A minibinder and a cotton cystatin, one step at a time

The starting design is an 86-residue minibinder that rests two helices and a loop against its target, a cystatin domain-containing protein from cotton (Gossypium). All structures and binding effects described here are computed, and none has been measured.

Target sequence: MGKDALIEGWTSIKNIKDPHVTEITEFAVDEHNTQLKGSLKLEEVVKGETQVISGINYKLVLQAKDGTADNSYEAVVWEKAWLKFRKLTSFTLVKG

Starting design: SAAERARRRRIRRRLDALQTIHELAVDAGDVDRARRARRRILELDHYLNGTAPLPHVERLSAGDDEMARRYGIEYSDAEARRLARQ

Modelled complex:
């Protein structure tokens, strides 16, 4: 994700406090913790984008505590809401 | 506001229904409805993201209703009651 809000189908999320955005972000952190046996605690969603495909890709920049440290992460979640399906496809530490 | 949050919830449910319609249309080879559903999904996604205004209310429901009927998709009771108030 560059600094532009949209590259080929990505749309910035201006309403970052939308409860659904929070829900997707919580899923990402929970899934990451399960897969890597971590204990990150979500603090806030910093920014994000959606991409409409078969379902919706969410690319979210979030802040979470790792013990006492605050770190920024980028997560990508693929949601097919009509199938009650969510998949964490990427979770990476970013500078900041 | 409570009213704005309620509207966003209704639009989210409609977006979810259109996703189902899109997938069914693709599976059926119904190119025209698949294209229309995808366009509507993008419009609602942009509205929910805050990057576009809500399209005209009447047009928001009329085309979506036709596609929903074609594939047997139900909207929530709140959506039905809102439309019936006209």

On the binder's first helix, R8 and R12 form salt bridges with target D18, and R12 also lies against target H20 and hydrogen bonds to Y58. Further along, binder Q19, T20 and E23 gather around target W82. The second helix covers a target strand, with binder I41, L42 and D45 meeting its V52. Binder N49 then pairs its backbone with that of target K14 and N15.

Each step is compared with the reference, the best design so far, which at first is the starting design. All mutations are in the binder.

What does Q19M do in the first helix? The calculation disfavors it. The glutamine sits against target G55 and W82, while the methionine variant has no reliable placement on the target. Methionine is similar in length, so the missing polar amide may matter.

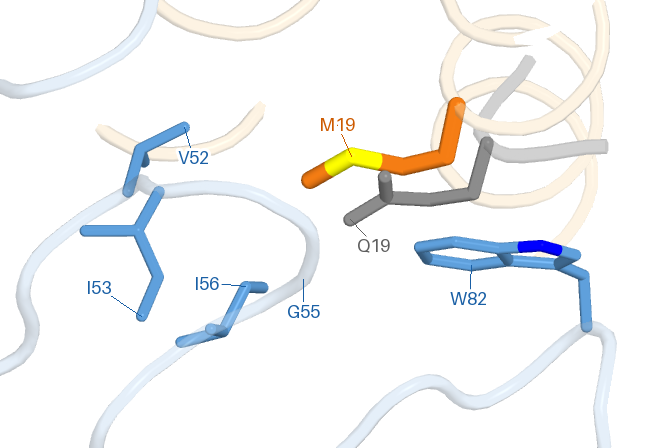
Q19M beside target V52, G55, I56 and W82, with the old side chain in gray, the new one in orange and target residues in blue. These views use one predicted model apiece and draw its polar contacts as dashes; some don't hold up in repeat predictions, and the text doesn't count them.

How does L48T/N49Y fare at the end of the second helix? It is a predicted loss. Binder L48 only grazes target N15 and D18, but N49 adds to its backbone pairing by touching target I13 and hydrogen bonding to T50. The variant's pose is uncertain. Tyrosine may be too large here, though either mutation could be responsible.

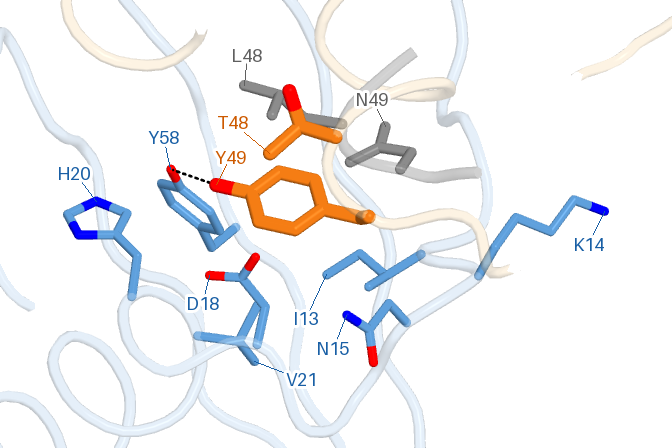
L48T/N49Y among target I13, K14, N15, D18 and Y58.

Can the loop take G50Q? This mutation is disfavored by the calculation. Binder G50 makes scant contact with target K14, yet with glutamine no dependable complex emerges. Glycine allows backbone angles that other residues resist, which the loop may need.

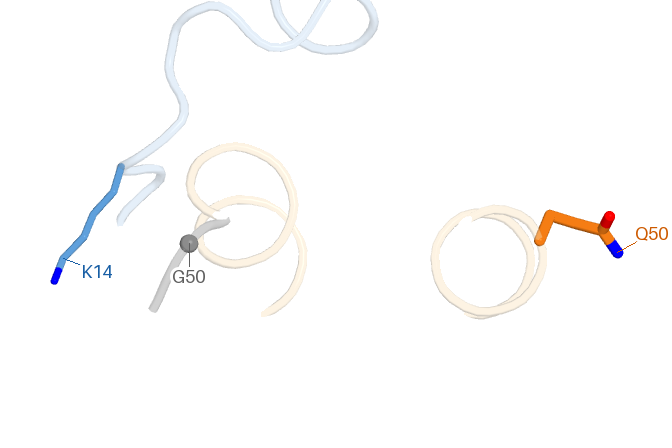
G50Q near target K14, with the variant laid onto the reference pose.

What about R8S/D45F, one mutation in each helix? The result is a predicted loss. It removes the side chains that form a salt bridge with target D18 and a hydrogen bond with target T50, and leaves the binding mode unresolved. Either missing interaction could account for that.

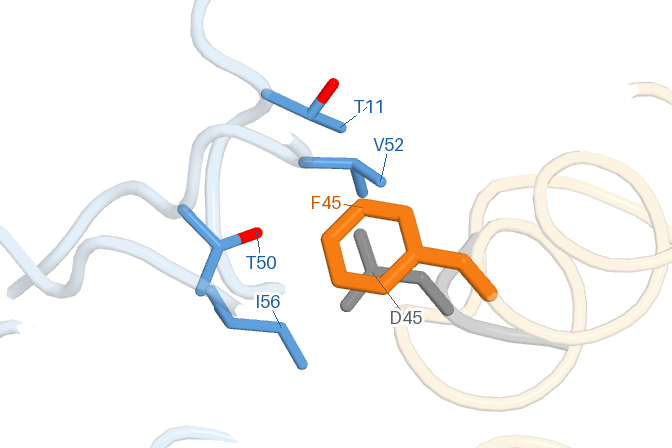
D45F with target T11, T50, V52 and I56.

Does the first helix benefit from D16W? No, the calculation goes against it. The aspartate sits at the fringe of target A81 and W82. Tryptophan could in principle cover more surface, but the variant finds no convincing pose, and the contacts do not say why.

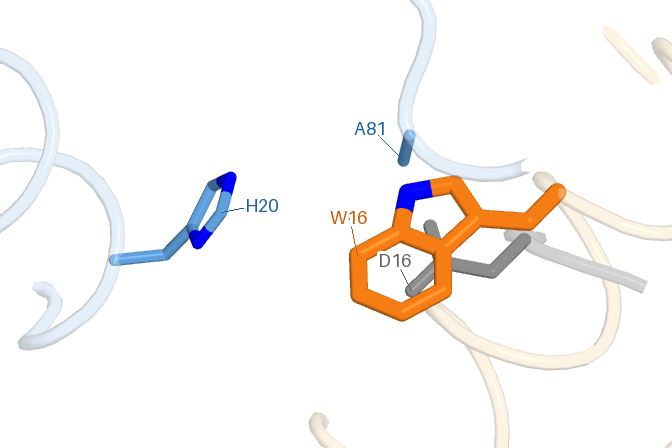
D16W next to target H20 and A81.

What happens with T20R/G50V? The pair is computed to be worse. In the reference, binder T20 leans on target W82 and G50 skims target K14. Both replacements add bulk, and one adds charge, but without a trustworthy pose their effects remain unclear.

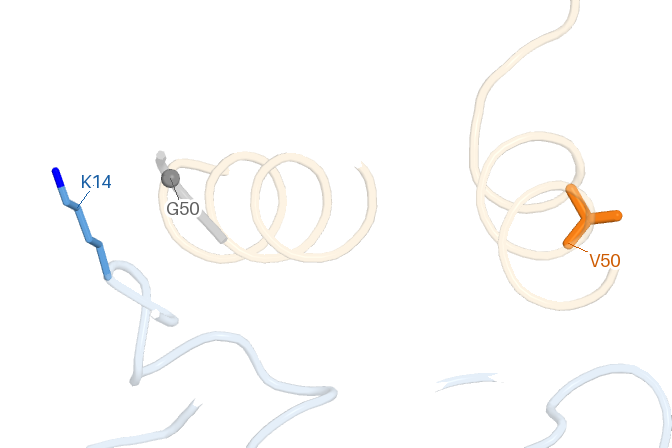
G50V and target K14, with the variant overlaid on the reference pose.

And if the pairing is R14E/G50V? That too is a predicted loss, with an uncertain placement. Binder R14, in the first helix, has no lasting target contact. Every variant that replaces G50 falls behind, which suggests the loop prefers glycine, although the charge reversal may carry its own cost.

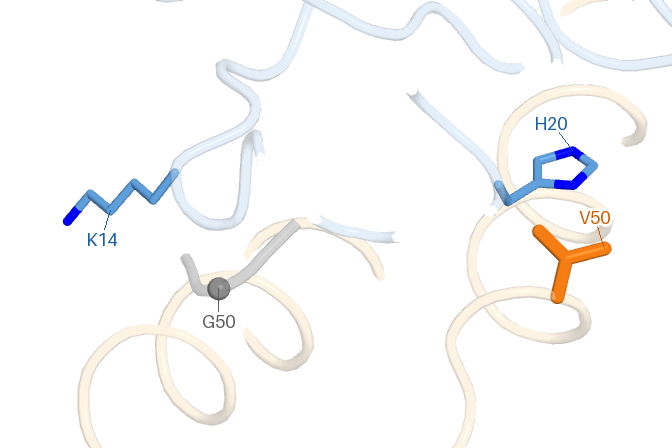
G50V with target K14 and H20, shown on the reference pose.

How does Q19Y/H46E compare? It is disfavored by the calculation. Binder Q19 normally meets target G55 and W82, while H46, in the second helix, rests on target T11. The variant cannot be placed reliably, and either the larger ring or the new negative charge could be the cause.

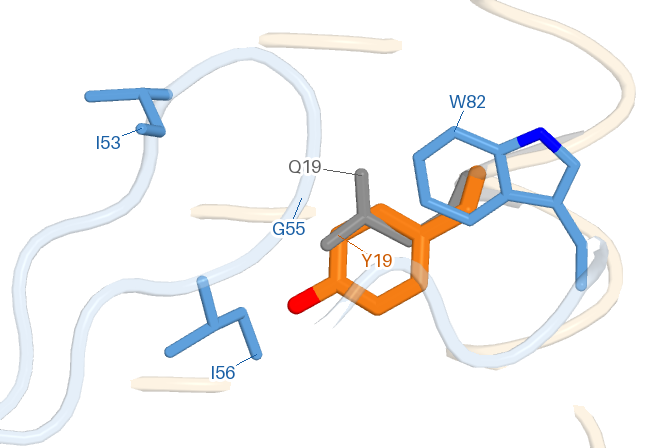
Q19Y superimposed on the reference pose, near target I53, G55, I56 and W82.

Would Q19K suit the site? The prediction is a loss. Lysine brings a positive charge to the uncharged patch at target G55 and W82, where shedding water could be costly. That is only an inference, since no clear pose results.

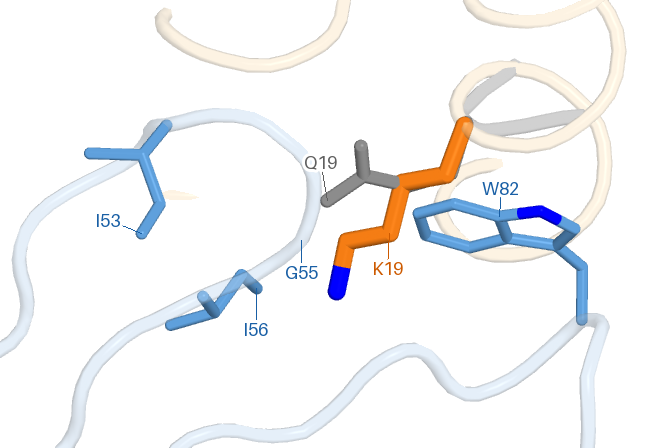
Q19K laid onto the reference pose, with target I53, G55, I56 and W82.

What comes of R38A in the second helix? The calculation prefers the reference. There, the arginine hydrogen bonds to the backbone of target V52. Alanine's methyl group cannot do so, which may be why the variant lacks a well-defined position.

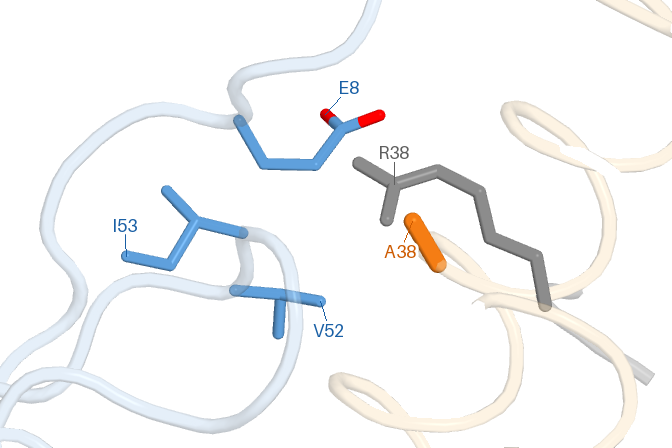
R38A facing target E8, V52 and I53.

Is Q19L an improvement? It comes out as a predicted loss. Leucine might seem a natural neighbor for target W82, but the modelled complex is unreliable. As with methionine, a nonpolar side chain appears to be no substitute for the amide.

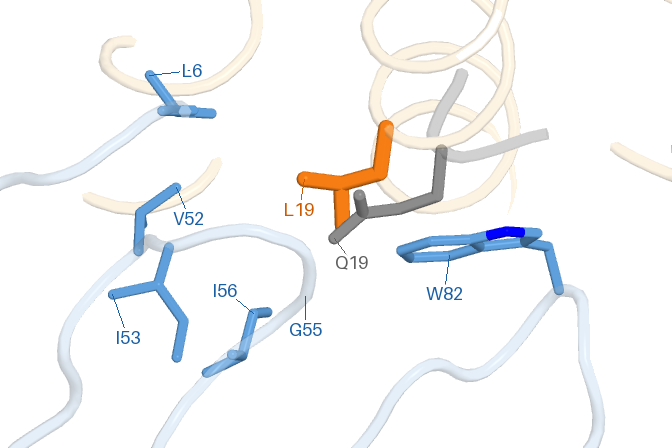
Q19L amid target L6, V52, G55, I56 and W82.

Where does R38M land? It is disfavored by the calculation, again with no settled pose. Methionine keeps much of arginine's reach but cannot donate the hydrogen bond to target V52. Read alongside alanine, this suggests that the charged, hydrogen-bonding tip matters and length alone is insufficient.

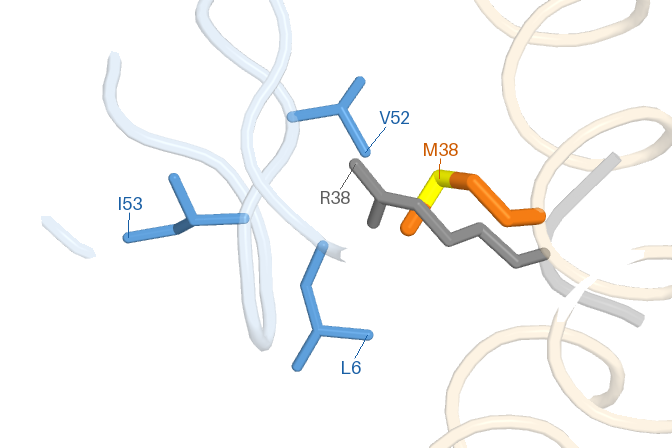
R38M beside target L6, V52 and I53.

What is the effect of L15D in the first helix? A predicted loss. The leucine only brushes target I56, so direct contact explains little, and the variant's placement is in doubt. Aspartate is a poor helix former and may also be uncomfortable in nonpolar surroundings.

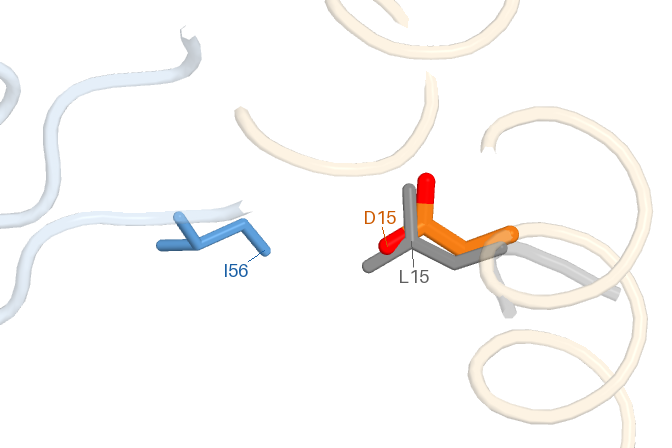
L15D near target I56, with the variant set on the reference pose.

How does V31R/T51V perform? It brings a large predicted gain and becomes the reference. Binder V31, in the second helix, has no persistent target contact, whereas R31 reaches target D4 and forms a salt bridge. In the loop, V51 keeps threonine's contact with target K14 and adds T11. Valine has nearly the same shape, with a methyl in place of the hydroxyl, and may fit better against the carbon portions of those residues. Because the mutations arrive together, neither can take the credit alone.

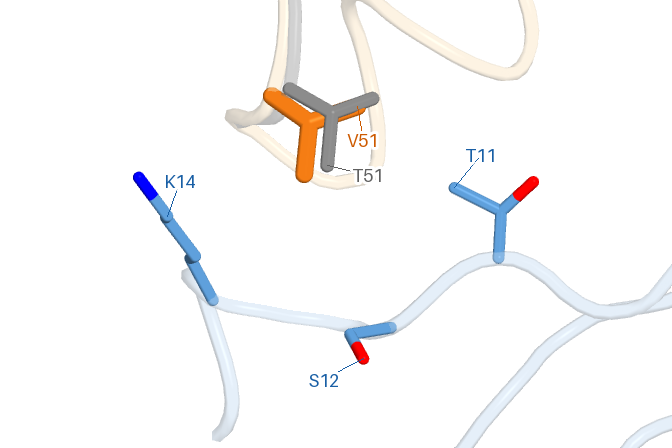
T51V against target T11, S12 and K14.

What does T20Q do on this background? It is favored by the calculation and is carried forward with V31R/T51V. In the design it is made from, binder T20 has only a glancing contact with target W82, while Q20 lies against it. The longer, still neutral side chain probably reaches the broad indole ring more easily.

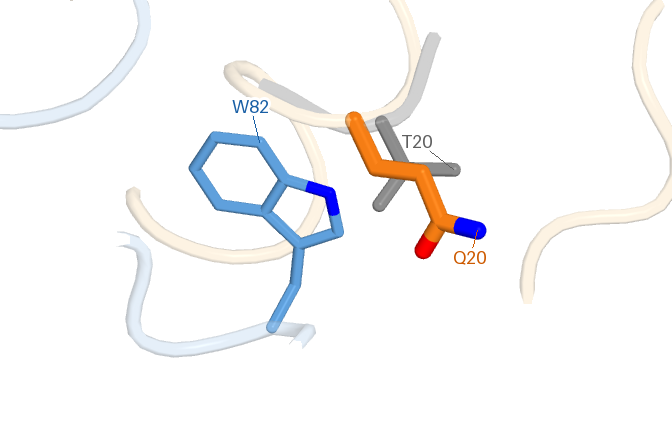
T20Q alongside target W82.

Does the second helix welcome I41V/N49F? No, this is a large predicted loss. Binder position 41 trades target V52 for L6. F49 contacts target I13, V21, T50 and Y58 and keeps the backbone bond to K14, but gives up the hydrogen bonds to N15 and T50. Binder V51 also loses its contact with target K14. The added packing seems a poor exchange for that network, though I41V may share the blame.

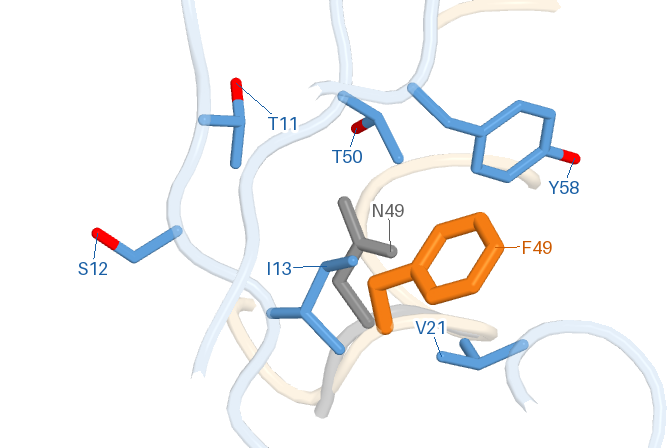
N49F surrounded by target T11, I13, V21, T50 and Y58.

What follows from D16L/L42F? The calculation disfavors the pair. Binder L16 adds target W82 to the existing contact with A81, and F42 adds target L6 to E8 and V52. Elsewhere, however, binder R12 loses its hydrogen bond to target Y58. The bulkier side chains may shift the binder enough to outweigh their new contacts.

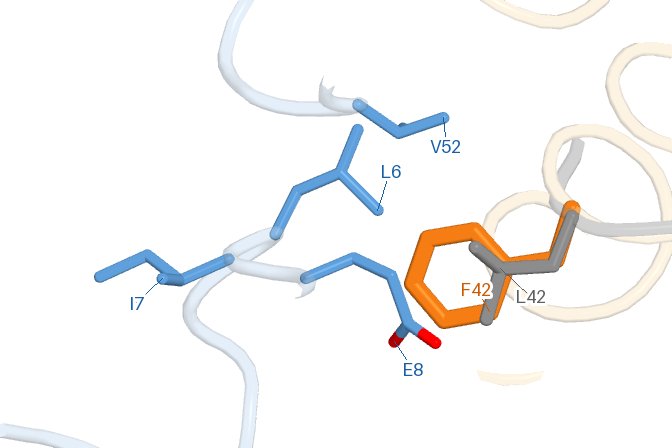
L42F with target L6, I7, E8 and V52.

How does Q20R measure up? It is a predicted loss, so glutamine stays. Both side chains rest on target W82, and the variant even gains hydrogen bonds from binder Q19 to the target G55 backbone and from binder E23 to target W82. The contacts do not explain this result.

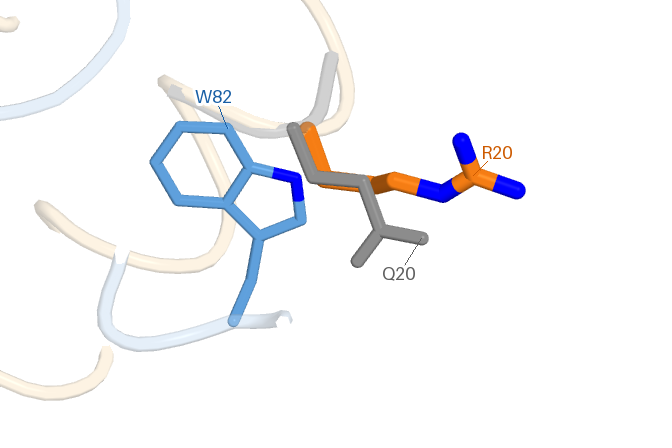
Q20R next to target W82.

The best design overall carries T20Q/V31R/T51V. It shows a large predicted gain over the start, and its interface is modelled with confidence.

Final design: SAAERARRRRIRRRLDALQQIHELAVDAGDRDRARRARRRILELDHYLNGVAPLPHVERLSAGDDEMARRYGIEYSDAEARRLARQ

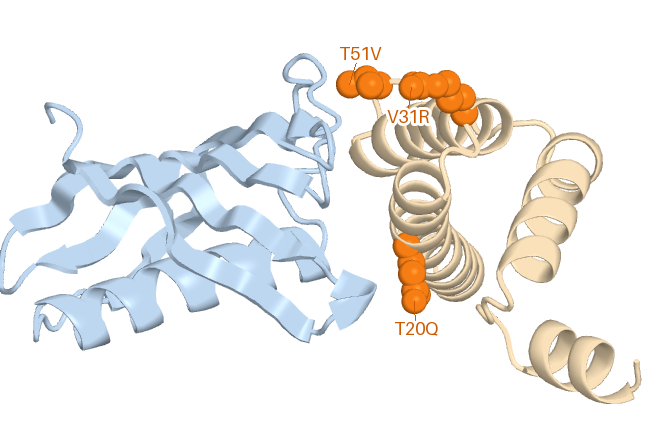
The whole final complex, with the target in pale blue, the binder in pale orange and the side chains of T20Q/V31R/T51V as orange spheres.

Along the binder's first helix, the predictions favor keeping R8 and R12 opposite target D18, and neutral glutamines at 19 and 20 against target W82, with E23 beside them. Along the second, the favored design has I41 and L42 on target V52, D45 and N49 hydrogen bonding to target T50, and H46 on target T11. Arginine is preferred at binder position 38, where it ends up touching target L6 and forming a salt bridge with E8. Glycine at 50 is favored, as is the pair R31 and V51. Of those two, only V51, on target T11 and K14, appears among the final contacts.

The predictions argue against replacing binder Q19, R38 or G50, and against aspartate at 15, tryptophan at 16 or arginine at 20. Aromatic rings at 42, 45 and 49 also come with predicted losses, though each appears only alongside another mutation. On this surface, extra hydrophobic contact is disfavored where it comes at the expense of existing hydrogen bonds.